The binder covers a mixed surface on a bacterial toxin: one side of a helix near the start of the chain, a loop carrying a tyrosine, parts of the strands, and a basic stretch near the end. The binder itself is an antibody Fv.

Target sequence: MKTYSWDTKKNETLKKLRGISFEEIVYYLSAGHLMDVIDNNKYPDQSIFVIEMNKYIYLVPFKETENQITLITIFKSRKATKKYLKSRK

Starting design: VH: EVQLVESGGGLVQPGGSLRLSCAASGFTISSYKMSWVRQAPGKGLEWVASIFPSAGRTDYADSVKGRFTISADTSKNTAYLQMNSLRAEDTAVYYCARIDSGVPAMDLWGQGTLVTVSS VL: DIQMTQSPSSLSASVGDRVTITCRASQDIDEYLAWYQQKPGKAPKLLIYSAFFLQSGVPSRFSGSGSGTDFTLTISSLQPEDFATYYCQQDYSSLLTFGQGTKVEIK

Here is the predicted structure of the unmutated complex.
Amino acid sequence: MKTYSWDTKKNETLKKLRGISFEEIVYYLSAGHLMDVIDNNKYPDQSIFVIEMNKYIYLVPFKETENQITLITIFKSRKATKKYLKSRK
Amino acid sequence: EVQLVESGGGLVQPGGSLRLSCAASGFTISSYKMSWVRQAPGKGLEWVASIFPSAGRTDYADSVKGRFTISADTSKNTAYLQMNSLRAEDTAVYYCARIDSGVPAMDLWGQGTLVTVSS
Amino acid sequence: DIQMTQSPSSLSASVGDRVTITCRASQDIDEYLAWYQQKPGKAPKLLIYSAFFLQSGVPSRFSGSGSGTDFTLTISSLQPEDFATYYCQQDYSSLLTFGQGTKVEIK
């Protein structure tokens, strides 16, 4: 079982300016809202969690080691929302 | 303290070649993406090339593709820009920058090296 | 390539003014946008990354906002050291592009 970590200052900024947190991301991952894991073409040492939250897709880049997952940031994505949710029904 | 130091700039004739170096200290370049950004006199910033040394991945602006080659020697903690078939429009200050993928952005810049391509 | 267009190209302002600079991307870039400050004869300096995160050591009078195609850099109360040229830059593509720059001058 891997532990999650993140930059505390960045998490506080996300809470303040976007109303979202890495703690919520961990909750949604454990609750089965993970839609996909994709490669980060810009940063080959990262992958991206594709997470559904409140009918929208959030992209969460992360780095992974044997024992730890480091969450980098949280992006809300219109393009990914269209791709992953457009065919729901 | 972390820093980047560019070297290798100078005066060169059109069609000539130069090799720029970007020596890093205080951090290991293999953990970052390294970029070259140039600025012609009185003009804005133009991205030139990037390398992610751990993956060997390179990317180039269309304006330099086929003429410039970015590389890295992680044992020397140095990135390079080999510039061939130089043109007058390549005249610029060339900056080396580090991209921290956790940011992501160019969070560390060198002071630049001037390349002048002139007859 | 993704084109980044800044507005205005230049502006004149006084110390204490609120300054707003905009940046438009030619396509949706989510929040993959950075802002840089450059003073004459100096290397650029990172101010804002991922549209709204303030880089360490950057004064809190700087802020960023926007997502998609329209982005804004705001200086809430202009200081003498803020007269410089500002650039936006997208990191959505591996082919990075900068805006053309916005020069902020003393009125």
């Amino acid at each position: 079982m891997k532990t999650y970590s993140w930059d505390t200052k960045k998490n506080e900024t996300l809470k303040k300016l976007r109303g979202i947190s890495f703690e919520e991301i961990v909750y949604y991952l454990s609750a089965g809202h993970l839609m996909d894991v994709i490669d980060n073409n810009k940063y080959p040492d990262q992958s991206i969690f594709v997470i559904e939250m409140n009918k929208y897709i959030y992209l969460v880049p992360f780095k992974e080691t044997e024992n730890q997952i480091t969450l980098i940031t949280i992006f809300k994505s219109r393009k990914a929302t269209k791709k992953y949710l457009k065919s729901r029904k | 303290e972390v820093q980047l130091v560019e070297s290798g700039g100078g005066l060169v004739q059109p069609g000539g070649s130069l090799r720029l170096s970007c020596a890093a200290s205080g951090f290991t370049i293999s953990s970052y993406k390294m970029s070259w950004v140039r600025q012609a006199p009185g003009k804005g910033l133009e991205w030139v090339a990037s390398i992610f040394p751990s993956a060997g991945r390179t990317d180039y602006a269309d304006s330099v593709k086929g003429r410039f080659t970015i590389s890295a020697d992680t044992s020397k903690n140095t990135a390079y820009l080999q510039m061939n078939s130089l043109r007058a429009e390549d005249t610029a200050v060339y900056y080396c920058a580090r991209i921290d993928s956790g940011v992501p952005a160019m969070d560390l810049w060198g002071q630049g090296t001037l390349v002048t391509v002139s007859s | 390539d993704i084109q980044m267009t800044q507005s205005p190209s230049s502006l004149s302002a006084s110390v204490g003014d609120r300054v707003t600079i905009t940046c438009r991307a030619s396509q949706d870039i989510d929040e993959y946008l950075a802002w840089y400050q450059q003073k004459p004869g100096k290397a650029p300096k990172l101010l804002i990354y991922s549209a709204f995160f303030l880089q360490s050591g950057v004064p809190s009078r700087f802020s960023g906002s926007g997502s998609g195609t329209d982005f804004t850099l705001t200086i809430s109360s202009l200081q003498p050291e803020d007269f410089a040229t500002y650039y936006c830059q997208q990191d959505y593509s591996s082919l990075l592009t900068f805006g053309q720059g916005t020069k902020v001058e003393i009125k």

Every structure and every effect on binding described here is a computed prediction, with nothing measured. Numbering runs sequentially along each chain and follows no antibody scheme. Binder residues are marked VH or VL, and unmarked residues belong to the toxin.

The first mutant combines VH I99D, VH G102D and VL D30E. Beforehand, VH I99 lies against Y43, the backbone of VH G102 hydrogen-bonds to K10, and VL D30 touches and hydrogen-bonds to S77. The combination is predicted to be helpful and becomes the working design.

VH D99 adds a hydrogen bond to Y43, VH D102 adds a salt bridge to K63, and the longer VL E30 reaches the backbone of R78 and K79. VL S67 picks up R78, while hydrogen bonds from VH K33, VL D91 and VL Y92 disappear. Well-placed acids plausibly suit this basic surface, but no single swap can take the credit.

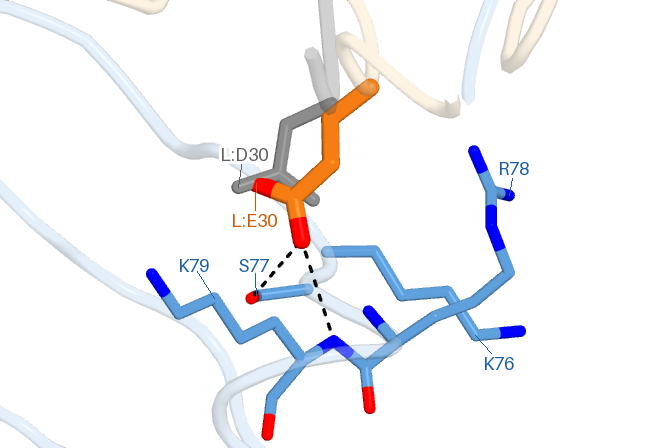
VL D30E near toxin S77, R78 and K79, with the old side chain in gray, the new one in orange and the toxin's residues in blue. Throughout, dashed lines are the polar contacts of just the one model drawn; a bond that most other predictions lack is treated as absent in the text.

VL F52Y adds a hydroxyl to a CDR-L2 ring that rests on helix residues T13, L14, L17 and R18. It comes out behind in the prediction, so the phenylalanine stays. The tyrosine hydrogen-bonds to R18 but leaves T13 and L14, which suggests that the polar contact does not repay the lost coverage of the helix.

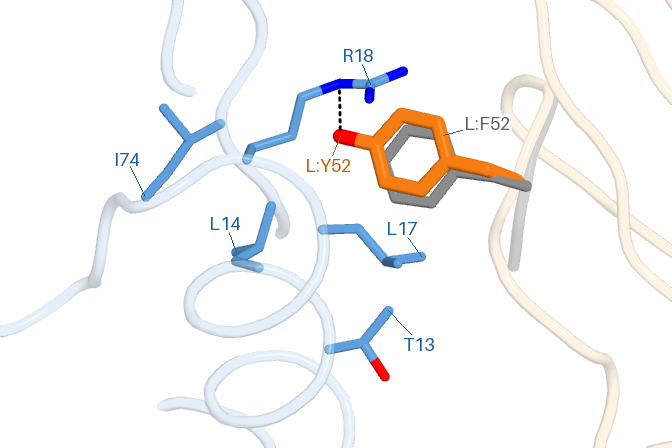
VL F52Y beside toxin T13, L14, L17 and R18.

VH A55W puts a large ring where a methyl group in CDR-H2 meets P44. The predicted effect is strongly negative, and the swap is dropped. Tryptophan still touches P44, but over on the other chain VL E30 loses its bonds to the R78 and K79 backbone. The extra bulk may shift the way the whole Fv sits.

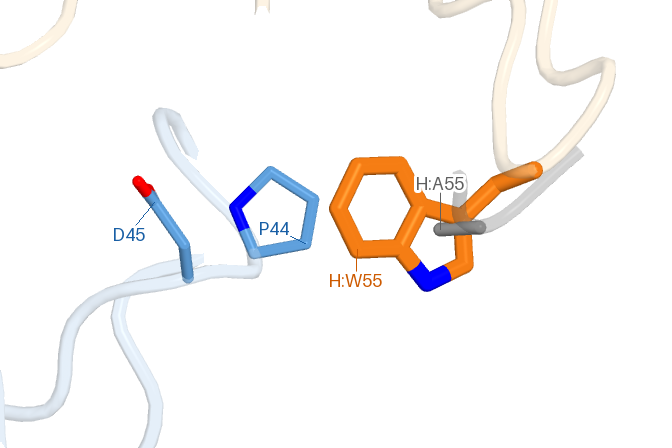
VH A55W with toxin P44 and D45.

The next mutant carries VH A55F, VH D102N and VL S50Y. In the working design, VH A55 touches P44, VH D102 bonds to K10 and pairs with K63, and VL S50 has no consistent partner. By the model, this mutant is much less likely to bind, and it is set aside. Its placement on the toxin is too uncertain to read contacts from. Crowding near P44 and losing the charge opposite K63 are reasonable suspects, though neither is isolated.

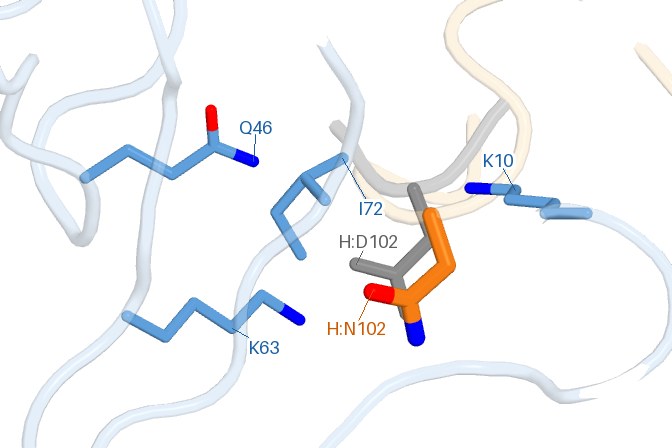
VH D102N with toxin K10, Q46, K63 and I72.

VL Y92D replaces a CDR-L3 tyrosine that only grazes K42 and K79. The mutant comes out ahead in the prediction and is carried forward. The aspartate forms salt bridges with both lysines, and VL D28 and VL E30 settle against K79, although hydrogen bonds from VH S101 to Q46 and VL E30 to R78 are lost. A negative charge probably makes better use of a spot between lysines than a loosely placed ring does.

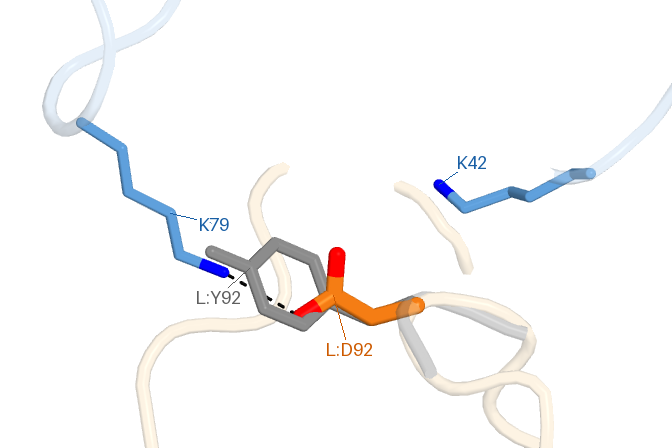
VL Y92D alongside toxin K42 and K79.

In CDR-H3, VH P104L changes a proline that sits against Y43. This is predicted to be harmful, so it is not kept. Leucine retains Y43 and reaches F75, while VH F52 loses its own contact with Y43. The branched side chain may fit awkwardly enough to disturb its neighbours, offsetting the added reach.

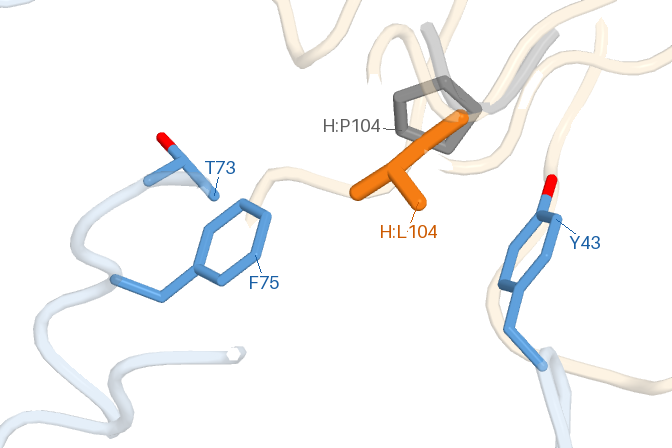
VH P104L near toxin Y43, T73 and F75.

VH S54G, VL Y32W and VL F52L are then tried together. VH S54 has no lasting toxin contact, VL Y32 leans on K42 and F75, and VL F52 spans the helix from T13 to R18. The predicted effect is negative, leaving the working design unchanged. The glycine stays out of contact, the tryptophan keeps the same partners, and VL E31 gains F75, but the leucine gives up T13 and L14. That echoes VL F52Y and may explain the result, although the other swaps could contribute.

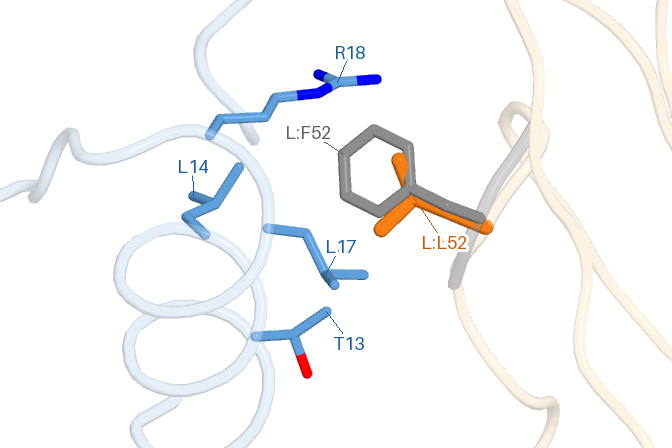
VL F52L and toxin helix residues T13, L14, L17 and R18.

Another mutant pairs VH R57K with VH P104M. The arginine hydrogen-bonds to the N41 backbone, and the proline touches Y43. The model makes this pair more likely to bind, and both swaps enter the working design.

Lysine preserves the N41 bond, while methionine contacts Y43, P61 and F75. VH K33 gains Y43 and the VL D91 backbone bonds to K42, as VL Y32 leaves K42. Flexible, unbranched methionine may fit this hydrophobic patch where leucine could not, but its share cannot be separated from the lysine's.

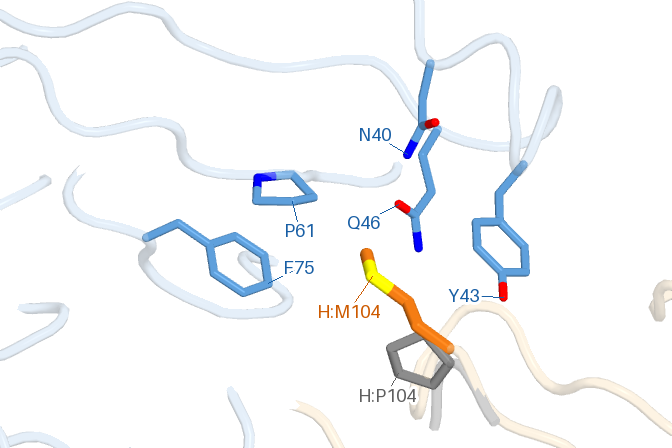
VH P104M among toxin N40, Y43, Q46, P61 and F75.

VL D28S removes a CDR-L1 acid that forms a salt bridge with R78, lies against K79 and bonds to it through the backbone. The swap is predicted to be harmful and is discarded. Serine keeps only the backbone bond. VL Y32 regains K42, but hydrogen bonds from VL E30 to K79 and VL S67 to R78 go, so the aspartate seems to steady a wider network.

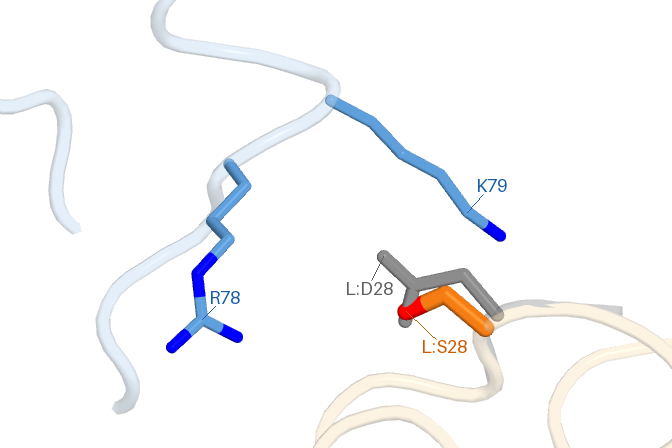
VL D28S next to toxin R78 and K79.

Next come VH F52H, VL D28Q and VL S50Y. VH F52 covers Y43, P44 and D45, VL D28 engages R78 and K79, and VL S50 by now touches F75. This mutant falls far behind in the prediction, and none of it is retained. Histidine bonds to the K42 backbone but loses D45, and VH K33 lets go of K42 and Y43. Glutamine lacks the R78 salt bridge, and tyrosine meets T73 instead of F75. The missing acid probably matters, given VL D28S, but several regions change at once.

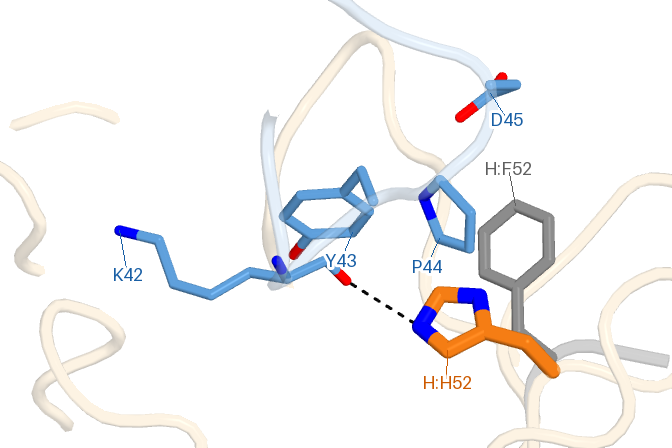
VH F52H with toxin loop residues K42, Y43, P44 and D45.

VH D99K, VL Y32V and VL F52V replace, respectively, an acid bonded to Y43, a ring on F75, and a ring on T13, L17 and R18. Together they are predicted to be very harmful, so the working design stands. The lysine hardly reaches Y43, VL V32 only brushes K42, and VL V52 holds just L17. Contacts with I72 and R18 appear elsewhere, but VH S101 loses its bonds to D45 and Q46. The valines are probably too short to stand in for rings, and the charge reversal may add to the cost.

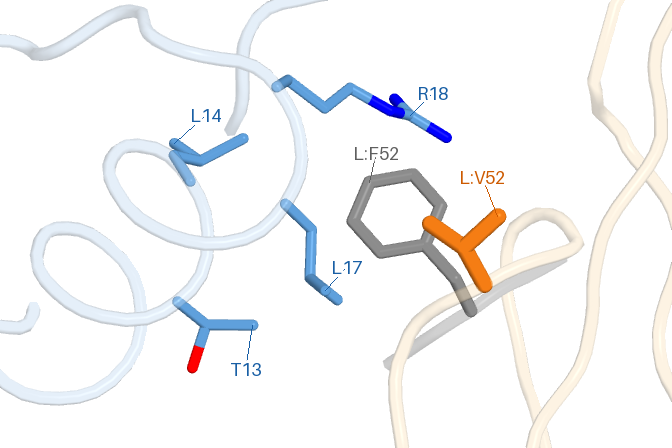
VL F52V shown with toxin T13, L14, L17 and R18.

VL Y32H changes the tyrosine on F75 to a smaller ring. Here the predicted effect is positive, and the swap joins the working design. Histidine touches F75 just as tyrosine does, so the contacts do not explain the gain.

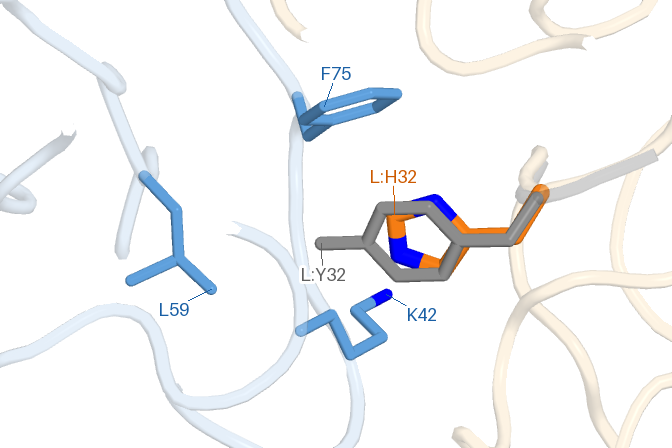
VL Y32H near toxin K42, L59 and F75.

VH A105M lengthens a residue that only skims Y43. The mutant is less likely to bind, by the model, and alanine is retained. Methionine engages Y43 no more firmly, and although the VH M104 backbone gains a bond to Y43, VL E31 loses F75. The extra bulk seems to find no useful surface.

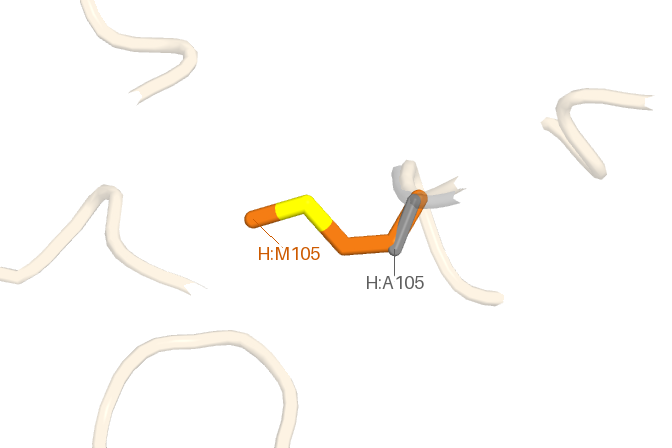
VH A105M, with no toxin residue close enough to be drawn.

VH S101L is tried with VL D28E. The serine nestles against Y43 and Q46 and hydrogen-bonds to D45, K63 and, through its backbone, Q46. The aspartate holds R78 and K79. The pair comes out well behind in the prediction and is not adopted.

Having no hydroxyl, leucine loses the D45 and K63 bonds. Glutamate keeps the R78 salt bridge but loses the backbone bond to K79. VH K33 also leaves the toxin loop, and VH M104 leaves F75. A bulky hydrophobe in a polar niche is a likely cause, though neither swap is tested alone.

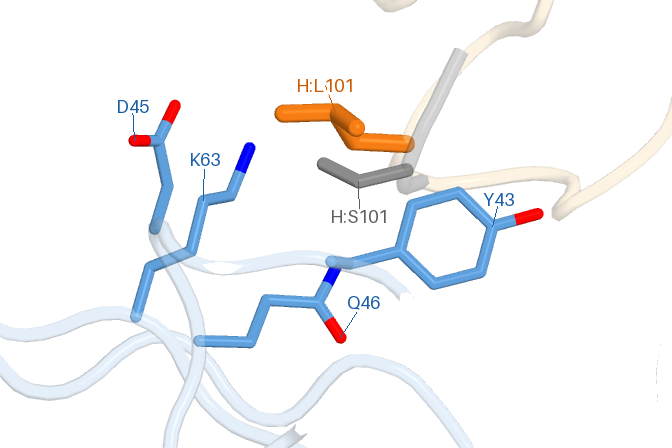
VH S101L among toxin Y43, D45, Q46 and K63.

VH D102Y, VL Y49L and VL F53D all alter residues that contact K10. VH D102 also pairs with K63, and VL F53 also covers T13 and L14. The predicted effect is large and negative, so all three are rejected. The tyrosine rests on K63 and I72 without the salt bridge or the K10 bond, and the leucine scarcely meets K10. VL D53 forms salt bridges with K10 and R18 but abandons T13 and L14, and VL F52 loses T13 too. Charge pairing may be a poor substitute for covering this helix, though the lost K63 bridge confounds that reading.

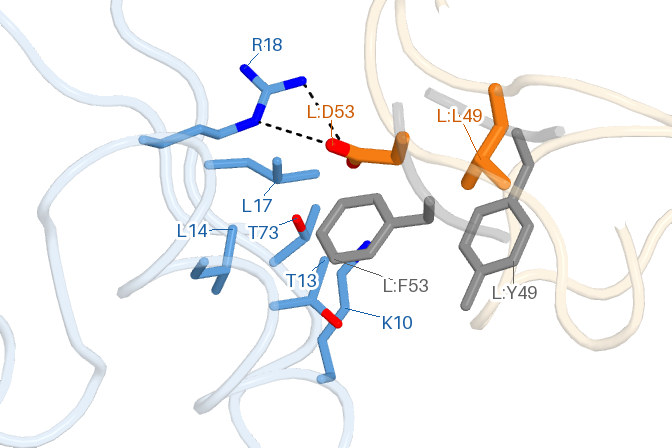
VL F53D and VL Y49L with toxin K10, T13, L14, L17 and R18.

The best design overall carries VH R57K, I99D, G102D and P104M, together with VL D30E, Y32H and Y92D. By the model it is much more likely to bind than the start, and its interface is predicted with confidence.

Final design: VH: EVQLVESGGGLVQPGGSLRLSCAASGFTISSYKMSWVRQAPGKGLEWVASIFPSAGKTDYADSVKGRFTISADTSKNTAYLQMNSLRAEDTAVYYCARDDSDVMAMDLWGQGTLVTVSS VL: DIQMTQSPSSLSASVGDRVTITCRASQDIEEHLAWYQQKPGKAPKLLIYSAFFLQSGVPSRFSGSGSGTDFTLTISSLQPEDFATYYCQQDDSSLLTFGQGTKVEIK

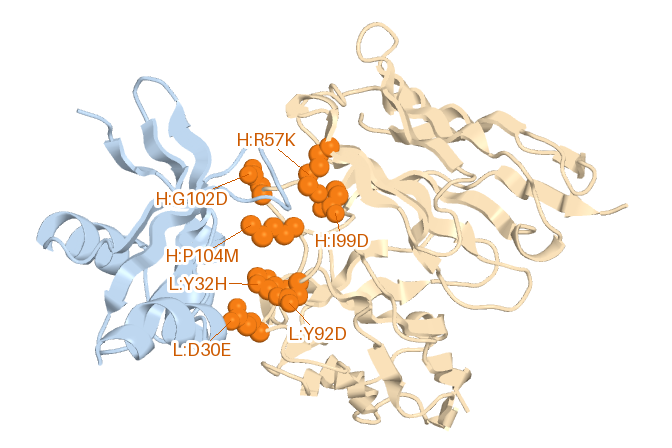
The whole final complex, with the toxin in pale blue, the binder in pale orange and the side chains that differ from the start as orange spheres.

For this toxin, the predictions favor acids facing particular basic residues: VL D28 at R78, VL D92 at K79 and VH D102 at K63, with VL E30 bonding along S77 to K79. Around Y43 they favor short hydrogen-bonding side chains at VH 99 and VH 101, a phenylalanine at VH 52, and a flexible hydrophobe at VH 104 that reaches P61 and F75. Histidine is the preferred ring at VL 32, and the K10 to R18 helix is best covered by phenylalanines at VL 52 and VL 53. The evidence is cleanest for VL 28, 32, 52 and 92, where single swaps support the choice.

The predictions argue against bulk at VH 55 or VH 105, leucine at VH 104, removing the charge at VL 28 and, less certainly, a hydrophobe at VH 101. They also disfavor gaining a polar contact on the helix at the price of uncovering T13 and L14.